# A nanobody against the toxin RelE

The binder covers a largely helical surface of the addiction module toxin RelE from Bacillota, where phenylalanines and leucines lie among acidic side chains beside a stretch of strand.

Target sequence: MNRVDHQYFFDVDLPRIEGEFGDDMVFDEFLDCLDKAVHEIMKDPANEGASLTRPPLAPTYRKKKFHSMRRPPQGKKADMRLVYRCDIATNTLYVFGVGKRQPYKVDDIYEILNPRTPI

Starting nanobody: QWQLVESGGGLVQAGGSLRLSCTASGFTSSPNIVGWYRQTAGNEREWVAFIVGNYFINYADSVKGRFTISRDNAKNTVYLQMNSLKPEDTAVYYCAAKRSLRDPYSHWGQGTPVTVSS

A model of the two together, with the target as the first chain:
Amino acid sequence: MNRVDHQYFFDVDLPRIEGEFGDDMVFDEFLDCLDKAVHEIMKDPANEGASLTRPPLAPTYRKKKFHSMRRPPQGKKADMRLVYRCDIATNTLYVFGVGKRQPYKVDDIYEILNPRTPI
Amino acid sequence: QWQLVESGGGLVQAGGSLRLSCTASGFTSSPNIVGWYRQTAGNEREWVAFIVGNYFINYADSVKGRFTISRDNAKNTVYLQMNSLKPEDTAVYYCAAKRSLRDPYSHWGQGTPVTVSS
Repeated sequence: MNRVDHQYFFDVDLPRIEGEFGDDMVFDEFLDCLDKAVHEIMKDPANEGASLTRPPLAPTYRKKKFHSMRRPPQGKKADMRLVYRCDIATNTLYVFGVGKRQPYKVDDIYEILNPRTPI
Repeated sequence: QWQLVESGGGLVQAGGSLRLSCTASGFTSSPNIVGWYRQTAGNEREWVAFIVGNYFINYADSVKGRFTISRDNAKNTVYLQMNSLKPEDTAVYYCAAKRSLRDPYSHWGQGTPVTVSS
């Protein structure tokens, strides 16, 4: 499956998340978890993730929930969202963005992604 | 302290292929931030590609579809597979590493020369 990442995924999202965690080992673990999430989507793009429900990201983009750590505390909800779309005609995964889910906060991932130029 | 060693450069005819390797010693972190740059005489180094983790990869437009970056974490090695080589790909190729996405690249190899003849 081909893959295309939004330029802000590397230029904005990953550096922001690195700064938010502040610890190289915590950030490295997050990268491992993110790699796994992307791999799971690429293996089964039709069934992975869920549709987004609110414009402007809906209906174009899907979300994949994942934990930023390999062994989260029992009962802890997934803190991260990977936002993407798949194009069946070109067999291509478009990675739109990644960030923390923080309802009602200005730095919530959906607040960051809503004004972002579509890919 | 990281030490980076490039290998796999040489002379190749246009349309040919080469695989460059960047082997690192002295760093244990996975995932790693590794990039490839190239330089011709009298010019600034030009970014070619980078890899973050195993799957977060980007390429300069001039090499997209022809070059592929990959890594083998067990060998601490990053590869640059260069296909459909053109004379304008002639350069000294450098790998570089950094600890943070927000930092400049701090560690550079000595470079491996690549010459593509027409």

Numbering is sequential along each chain, not by an antibody scheme, and residues belong to the binder unless marked as the target's. Every structure and outcome here is computed by a prediction model, with nothing measured in an assay. Each trial is compared with the working design, the best so far.

1. Q: Is I57A, in CDR2, predicted to hurt or help binding? A: It helps greatly and enters the working design. Ile57 only grazes target Asp5 and Phe10. Alanine still brushes that phenylalanine, and Val52 now packs against it, so removing bulk may let the loop settle more closely.

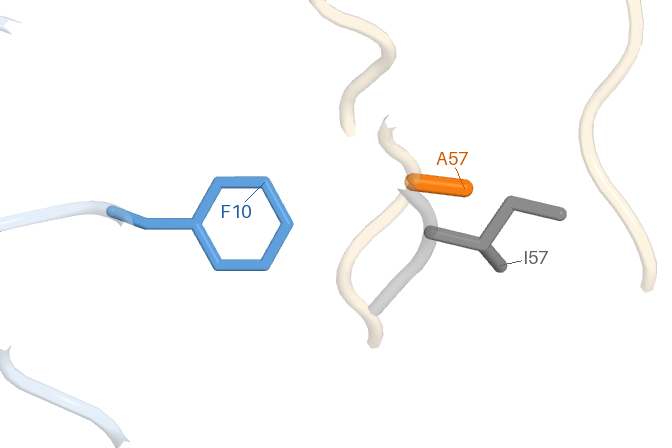
I57A beside target Phe10, with the old side chain gray, the new one orange and target residues blue. In every panel, a dashed line is a polar contact in that particular model; the text counts only contacts that most of the models share.

2. Q: What do F50N, G53E, N58P and R102G do to the predicted strength of the complex? A: They weaken it greatly and are dropped. Phe50 and Asn58 rest on target Phe10, and Arg102 on target Pro15, but the variant cannot be placed reliably. Lost packing or a new acid near an acidic surface could contribute.

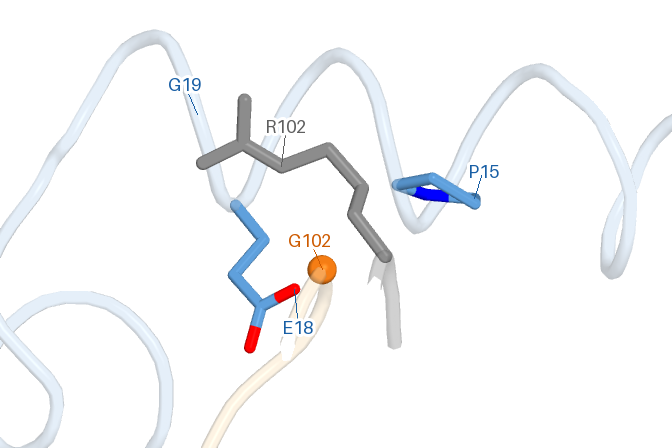
R102G, laid onto the working design's pose, with target Pro15, Glu18 and Gly19.

3. Q: Should we expect the G53T, N54W, S100R, R102Q variant to bind worse than the working design? A: Yes, far worse. Thr53 gains a hydrogen bond to target Asp35, which Trp54 merely skims. Arg100 trades serine's hydrogen bond to target Glu18 for a salt bridge to target Asp24, and Gln102 bonds to the backbone of target Pro15. Lost packing, of Phe56 on target Leu31 and Leu101 on target Glu18, may outweigh these gains.

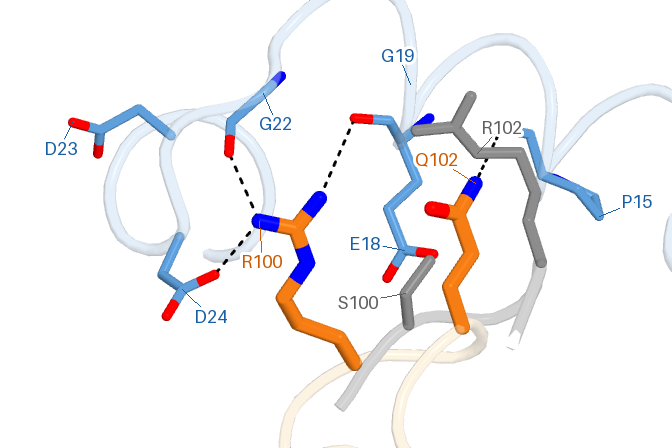
R102Q and S100R with target Pro15, Glu18, Gly22 and Asp24.

4. Q: Do Y55H, F56V, A57I and L101F compromise modelled recognition? A: Yes, severely, leaving no dependable pose. Valine probably cannot fill Phe56's site among target Phe9, Phe10, Leu31 and Leu34. However, the variant also replaces Tyr55, which bonds to target Asp32, restores the less favored Ile57, and enlarges Leu101 beside target Phe27, so the cause is unresolved.

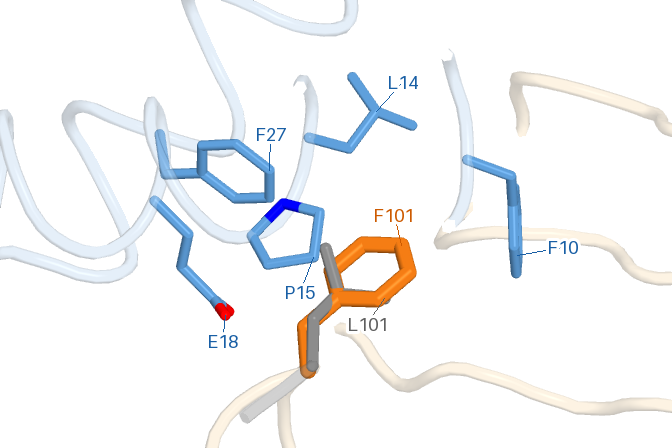
L101F with target Phe10, Leu14, Pro15, Glu18 and Phe27.

5. Q: Does V52I, in CDR2, hurt or help predicted binding? A: It hurts, so valine stays. Both side chains lie against target Phe10 and Leu31, while Arg102 loses its contact with target Pro15. The extra carbon may shift how the binder sits.

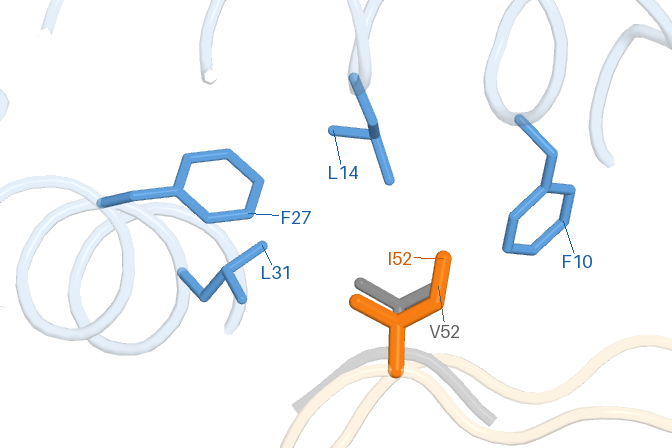
V52I with target Phe10, Leu14, Phe27 and Leu31.

6. Q: What do N32H, F56E, A57V and R102I do to the modelled complex? A: They weaken it sharply, and its arrangement becomes uncertain. Putting glutamate in Phe56's hydrophobic site, beside target Asp35, is a plausible cause. It is not isolated, since Asn32's hydrogen bond to target Asp28, the small Ala57 and Arg102's packing are also at stake.

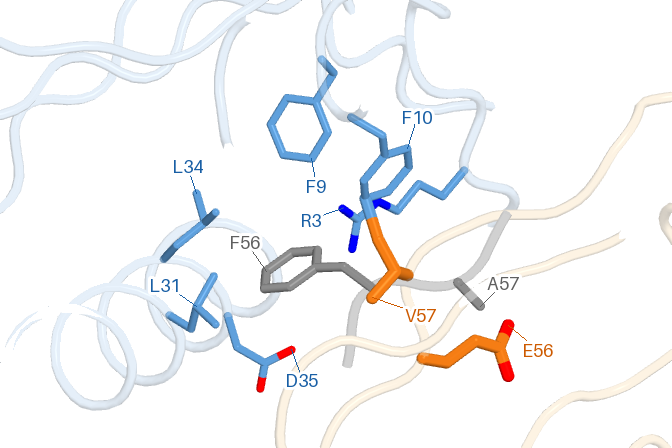
F56E and A57V with target Arg3, Phe9, Phe10, Leu31, Leu34 and Asp35.

7. Q: Is the V52I, G53K, L101V, P104E variant expected to bind worse? A: No, it should bind better, and all four mutations are carried forward. Where glycine hardly reaches target Leu31, Lys53 packs against it and forms salt bridges with target Asp28 and Asp32. Val101 gives up contact with target Leu14, while Arg102 gains a salt bridge and a backbone hydrogen bond to target Glu18. Ile52 keeps valine's partners, and Glu104 has no lasting contact. The new charge pairs are a likely explanation, though the mutations are not separated here.

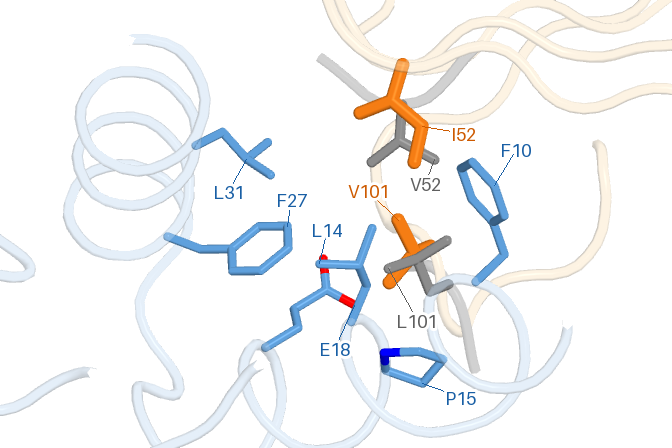
L101V and V52I with target Phe10, Leu14, Pro15, Glu18, Phe27 and Leu31.

8. Q: Does K53T compromise predicted recognition? A: Yes, greatly. Threonine still touches target Leu31 and bonds to target Asp35, but both salt bridges vanish, and Tyr55 loses its hold on target Asp32. This single mutation suggests that a long, positive side chain suits the acidic patch.

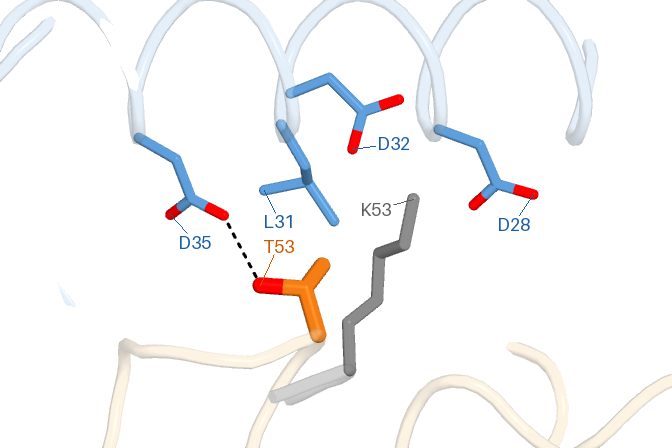
K53T with target Asp28, Leu31, Asp32 and Asp35.

9. Q: Does S30P, in CDR1, hurt or help computed binding? A: Neither, and serine stays. The position makes no steady contact with either residue, and the loop appears to tolerate proline's stiffer backbone.

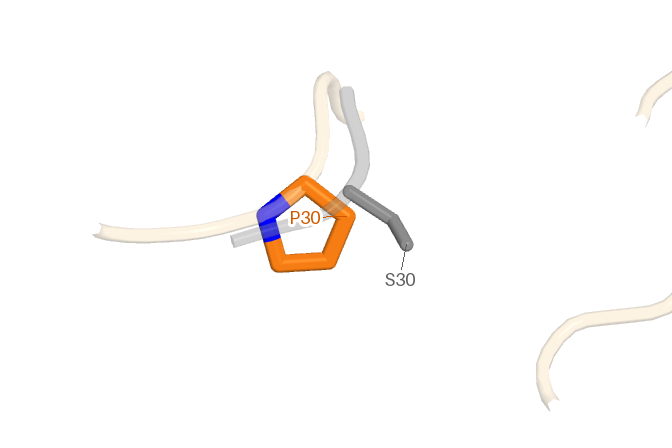
S30P, with no target residue close enough to draw.

10. Q: What does N54D, in CDR2, do to predicted affinity? A: Nothing notable, so it is not kept. Neither side chain engages the target consistently. Arg102 gains contact with target Gly19 and loses its salt bridge to target Glu18, suggesting that this bridge is dispensable.

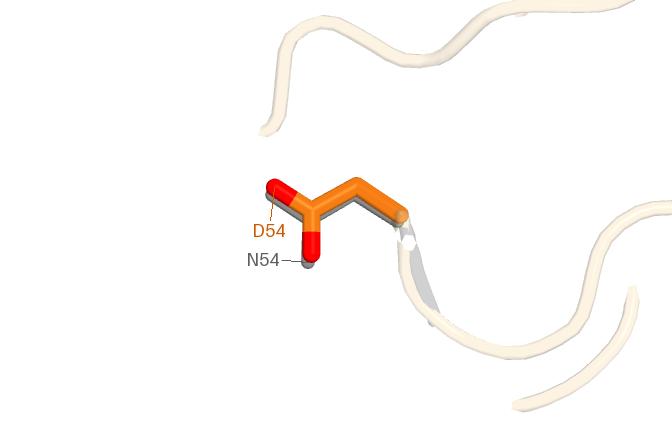
N54D, with no target residue in drawing range.

11. Q: Should we expect weaker binding from K53R, R99G, V101I and R102S? A: Yes, far weaker. Arg53 preserves both salt bridges, Ile101 adds contact with target Leu14, and Gly99 loses only a glancing touch on target Asp24. Ser102, however, gives up arginine's packing on target Pro15 and Glu18 along with the salt bridge, and Ile52 leaves target Phe10. These losses may matter, but no one mutation can be blamed.

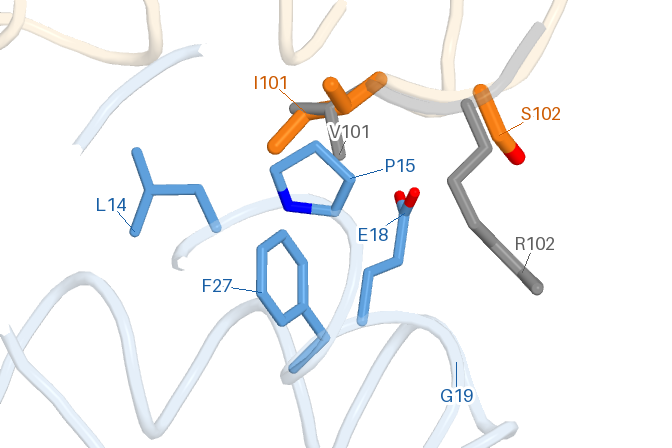
V101I and R102S with target Leu14, Pro15, Glu18, Gly19 and Phe27.

12. Q: Does V101E, in CDR3, compromise modelled recognition? A: Yes, severely, and no reliable pose emerges. Valine nestles against target Pro15 and Phe27, with its backbone bonded to target Glu18. Glutamate would presumably bury a charge against nonpolar groups, next to another acid.

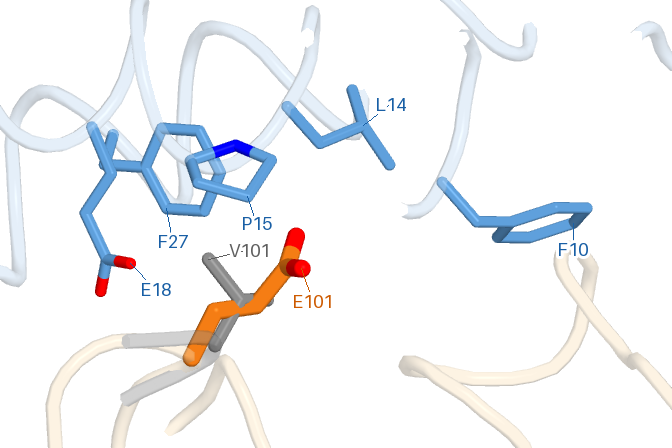
V101E with target Phe10, Leu14, Pro15, Glu18 and Phe27.

13. Q: Is N32L, in CDR1, predicted to hurt or help binding? A: It helps and joins the working design. Asparagine now only brushes target Asp28, whereas leucine packs against target Phe27. A marginal polar contact apparently gives way to a useful hydrophobic one.

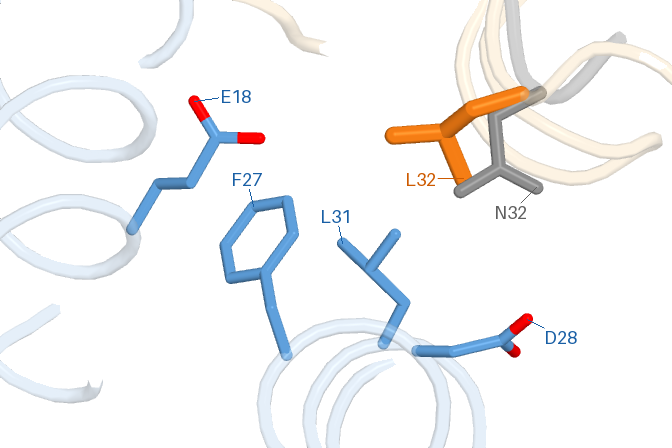
N32L with target Glu18, Phe27, Asp28 and Leu31.

14. Q: What does S106D, in CDR3, do to the computed strength of the complex? A: Little changes, and serine stays. Neither residue has a stable partner on the target, so the added charge is probably too distant to matter.

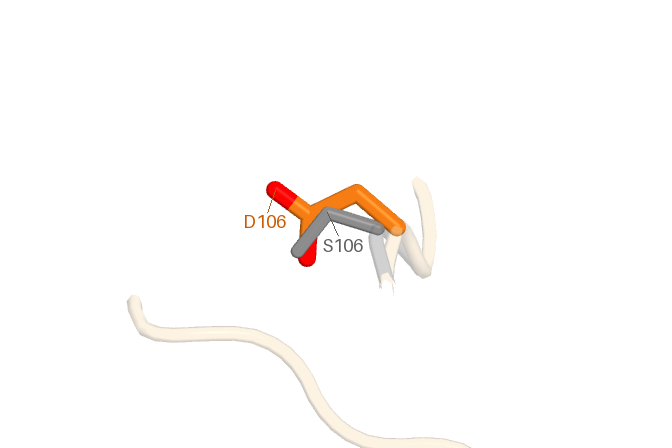
S106D, with no target residue near enough to show.

15. Q: Is the F50Y, I52L, Y55L, S100L variant expected to bind worse? A: Yes, much worse. Tyr50 stays on target Phe10, but Leu52 and Asn58 lose touch with it. Leucines at 55 and 100 cannot make the side-chain hydrogen bonds to target Asp32 and Glu18. A new salt bridge from Arg99 to target Asp24 apparently fails to compensate.

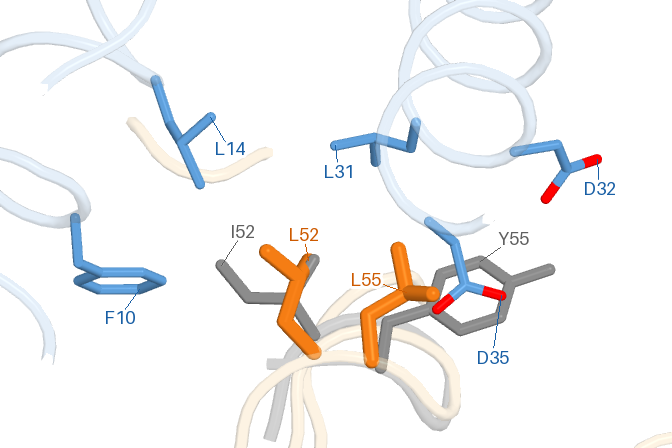
Y55L and I52L with target Phe10, Leu14, Leu31, Asp32 and Asp35.

16. Q: With Leu32 now nearby, does S30P compromise predicted recognition? A: No, recognition is about the same, and serine is retained. Position 30 still makes no lasting contact, before or after the mutation.

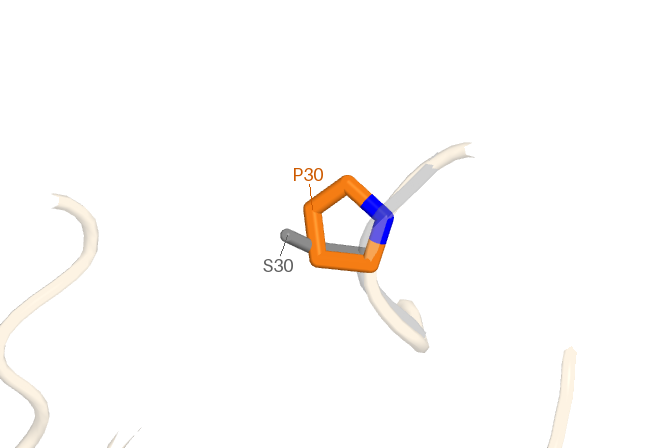
S30P, with no target residue within drawing distance.

17. Q: Does F50Y alone hurt or help modelled binding? A: Neither, so phenylalanine remains. Both rings rest on target Phe10, and the hydroxyl adds no partner. The loss in trial 15 therefore probably comes from the other mutations or their combination.

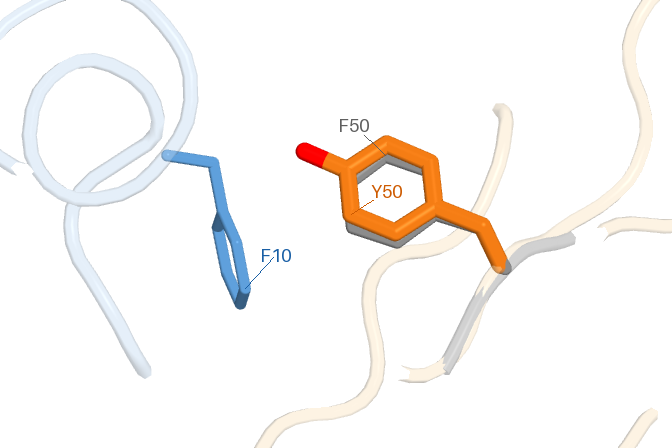
F50Y beside target Phe10.

18. Q: What do L32K, Y55F, A57P and V101L do to predicted affinity? A: They lower it and are dropped. Lys32 keeps contact with target Phe27 and adds salt bridges to target Asp24 and Asp28, while Leu101 reaches target Leu14. Against that, Phe55 lacks the hydroxyl that bonds to target Asp32, and Pro57, still scarcely touching the target, may strain the backbone. Their separate costs are unknown.

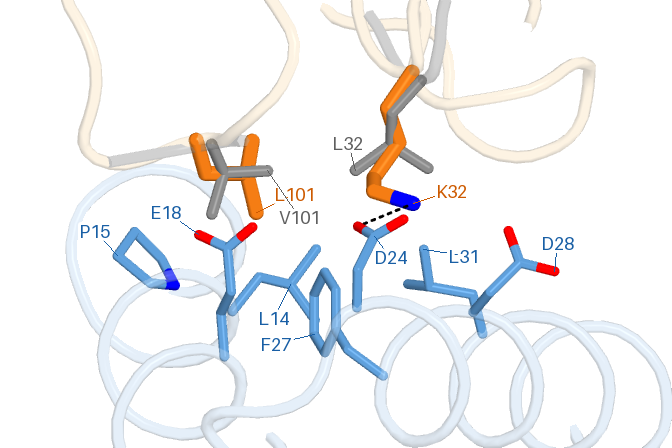
V101L and L32K with target Leu14, Pro15, Glu18, Asp24, Phe27 and Asp28.

19. Q: Should we expect Y105F, in CDR3, to bind worse than the working design? A: No, about the same, and tyrosine stays. Neither ring sits steadily on the target, so removing the hydroxyl appears to cost the interface nothing.

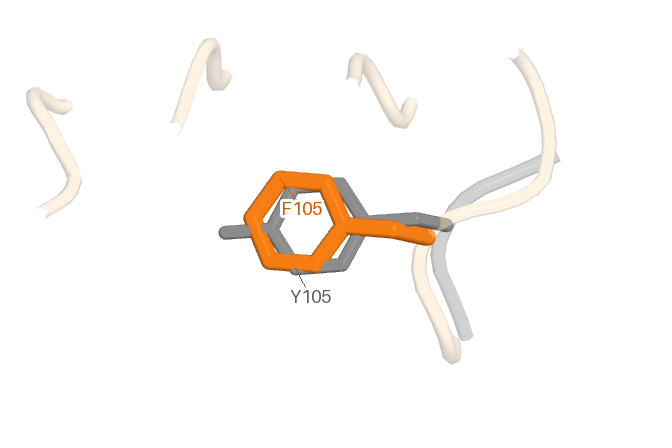
Y105F, with no target residue close enough to appear.

The best design overall comes from trial 13. It carries N32L, V52I, G53K, I57A, L101V and P104E, has a confidently modelled interface, and is predicted to bind far better than the start.

Final sequence: QWQLVESGGGLVQAGGSLRLSCTASGFTSSPLIVGWYRQTAGNEREWVAFIIKNYFANYADSVKGRFTISRDNAKNTVYLQMNSLKPEDTAVYYCAAKRSVRDEYSHWGQGTPVTVSS

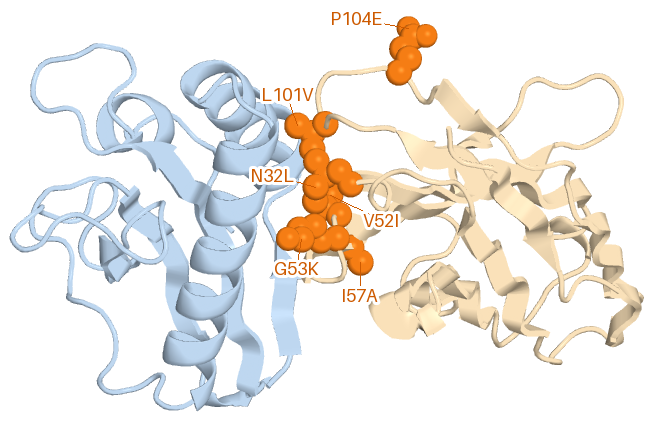
The whole final complex, with the target pale blue, the binder pale orange and side chains that differ from the start as orange spheres.

For this target, the predictions favor hydrophobic packing bordered by partners for its acids. In CDR2, aromatic Phe56 sits among target Phe9, Phe10, Leu31 and Leu34, although it is never mutated alone. Position 50 accepts phenylalanine or tyrosine, and position 57 prefers small alanine to isoleucine. Lys53 pairs with target Asp28 and Asp32, and Tyr55 adds a hydrogen bond to the latter. Ile52 spans target Phe10 and Leu31, but shows no advantage of its own over valine.

In the other loops, the predictions favor nonpolar Leu32 and Val101 against target Phe27, with Ser100 and the backbone at 101 and 102 bonding to target Glu18. The mutations tried alone at 30, 54, 105 and 106 make little difference. The predictions argue against glutamate at 101, against trading Lys53 for a short neutral residue and, less directly, against removing the ring at 56 or the hydroxyl at 55.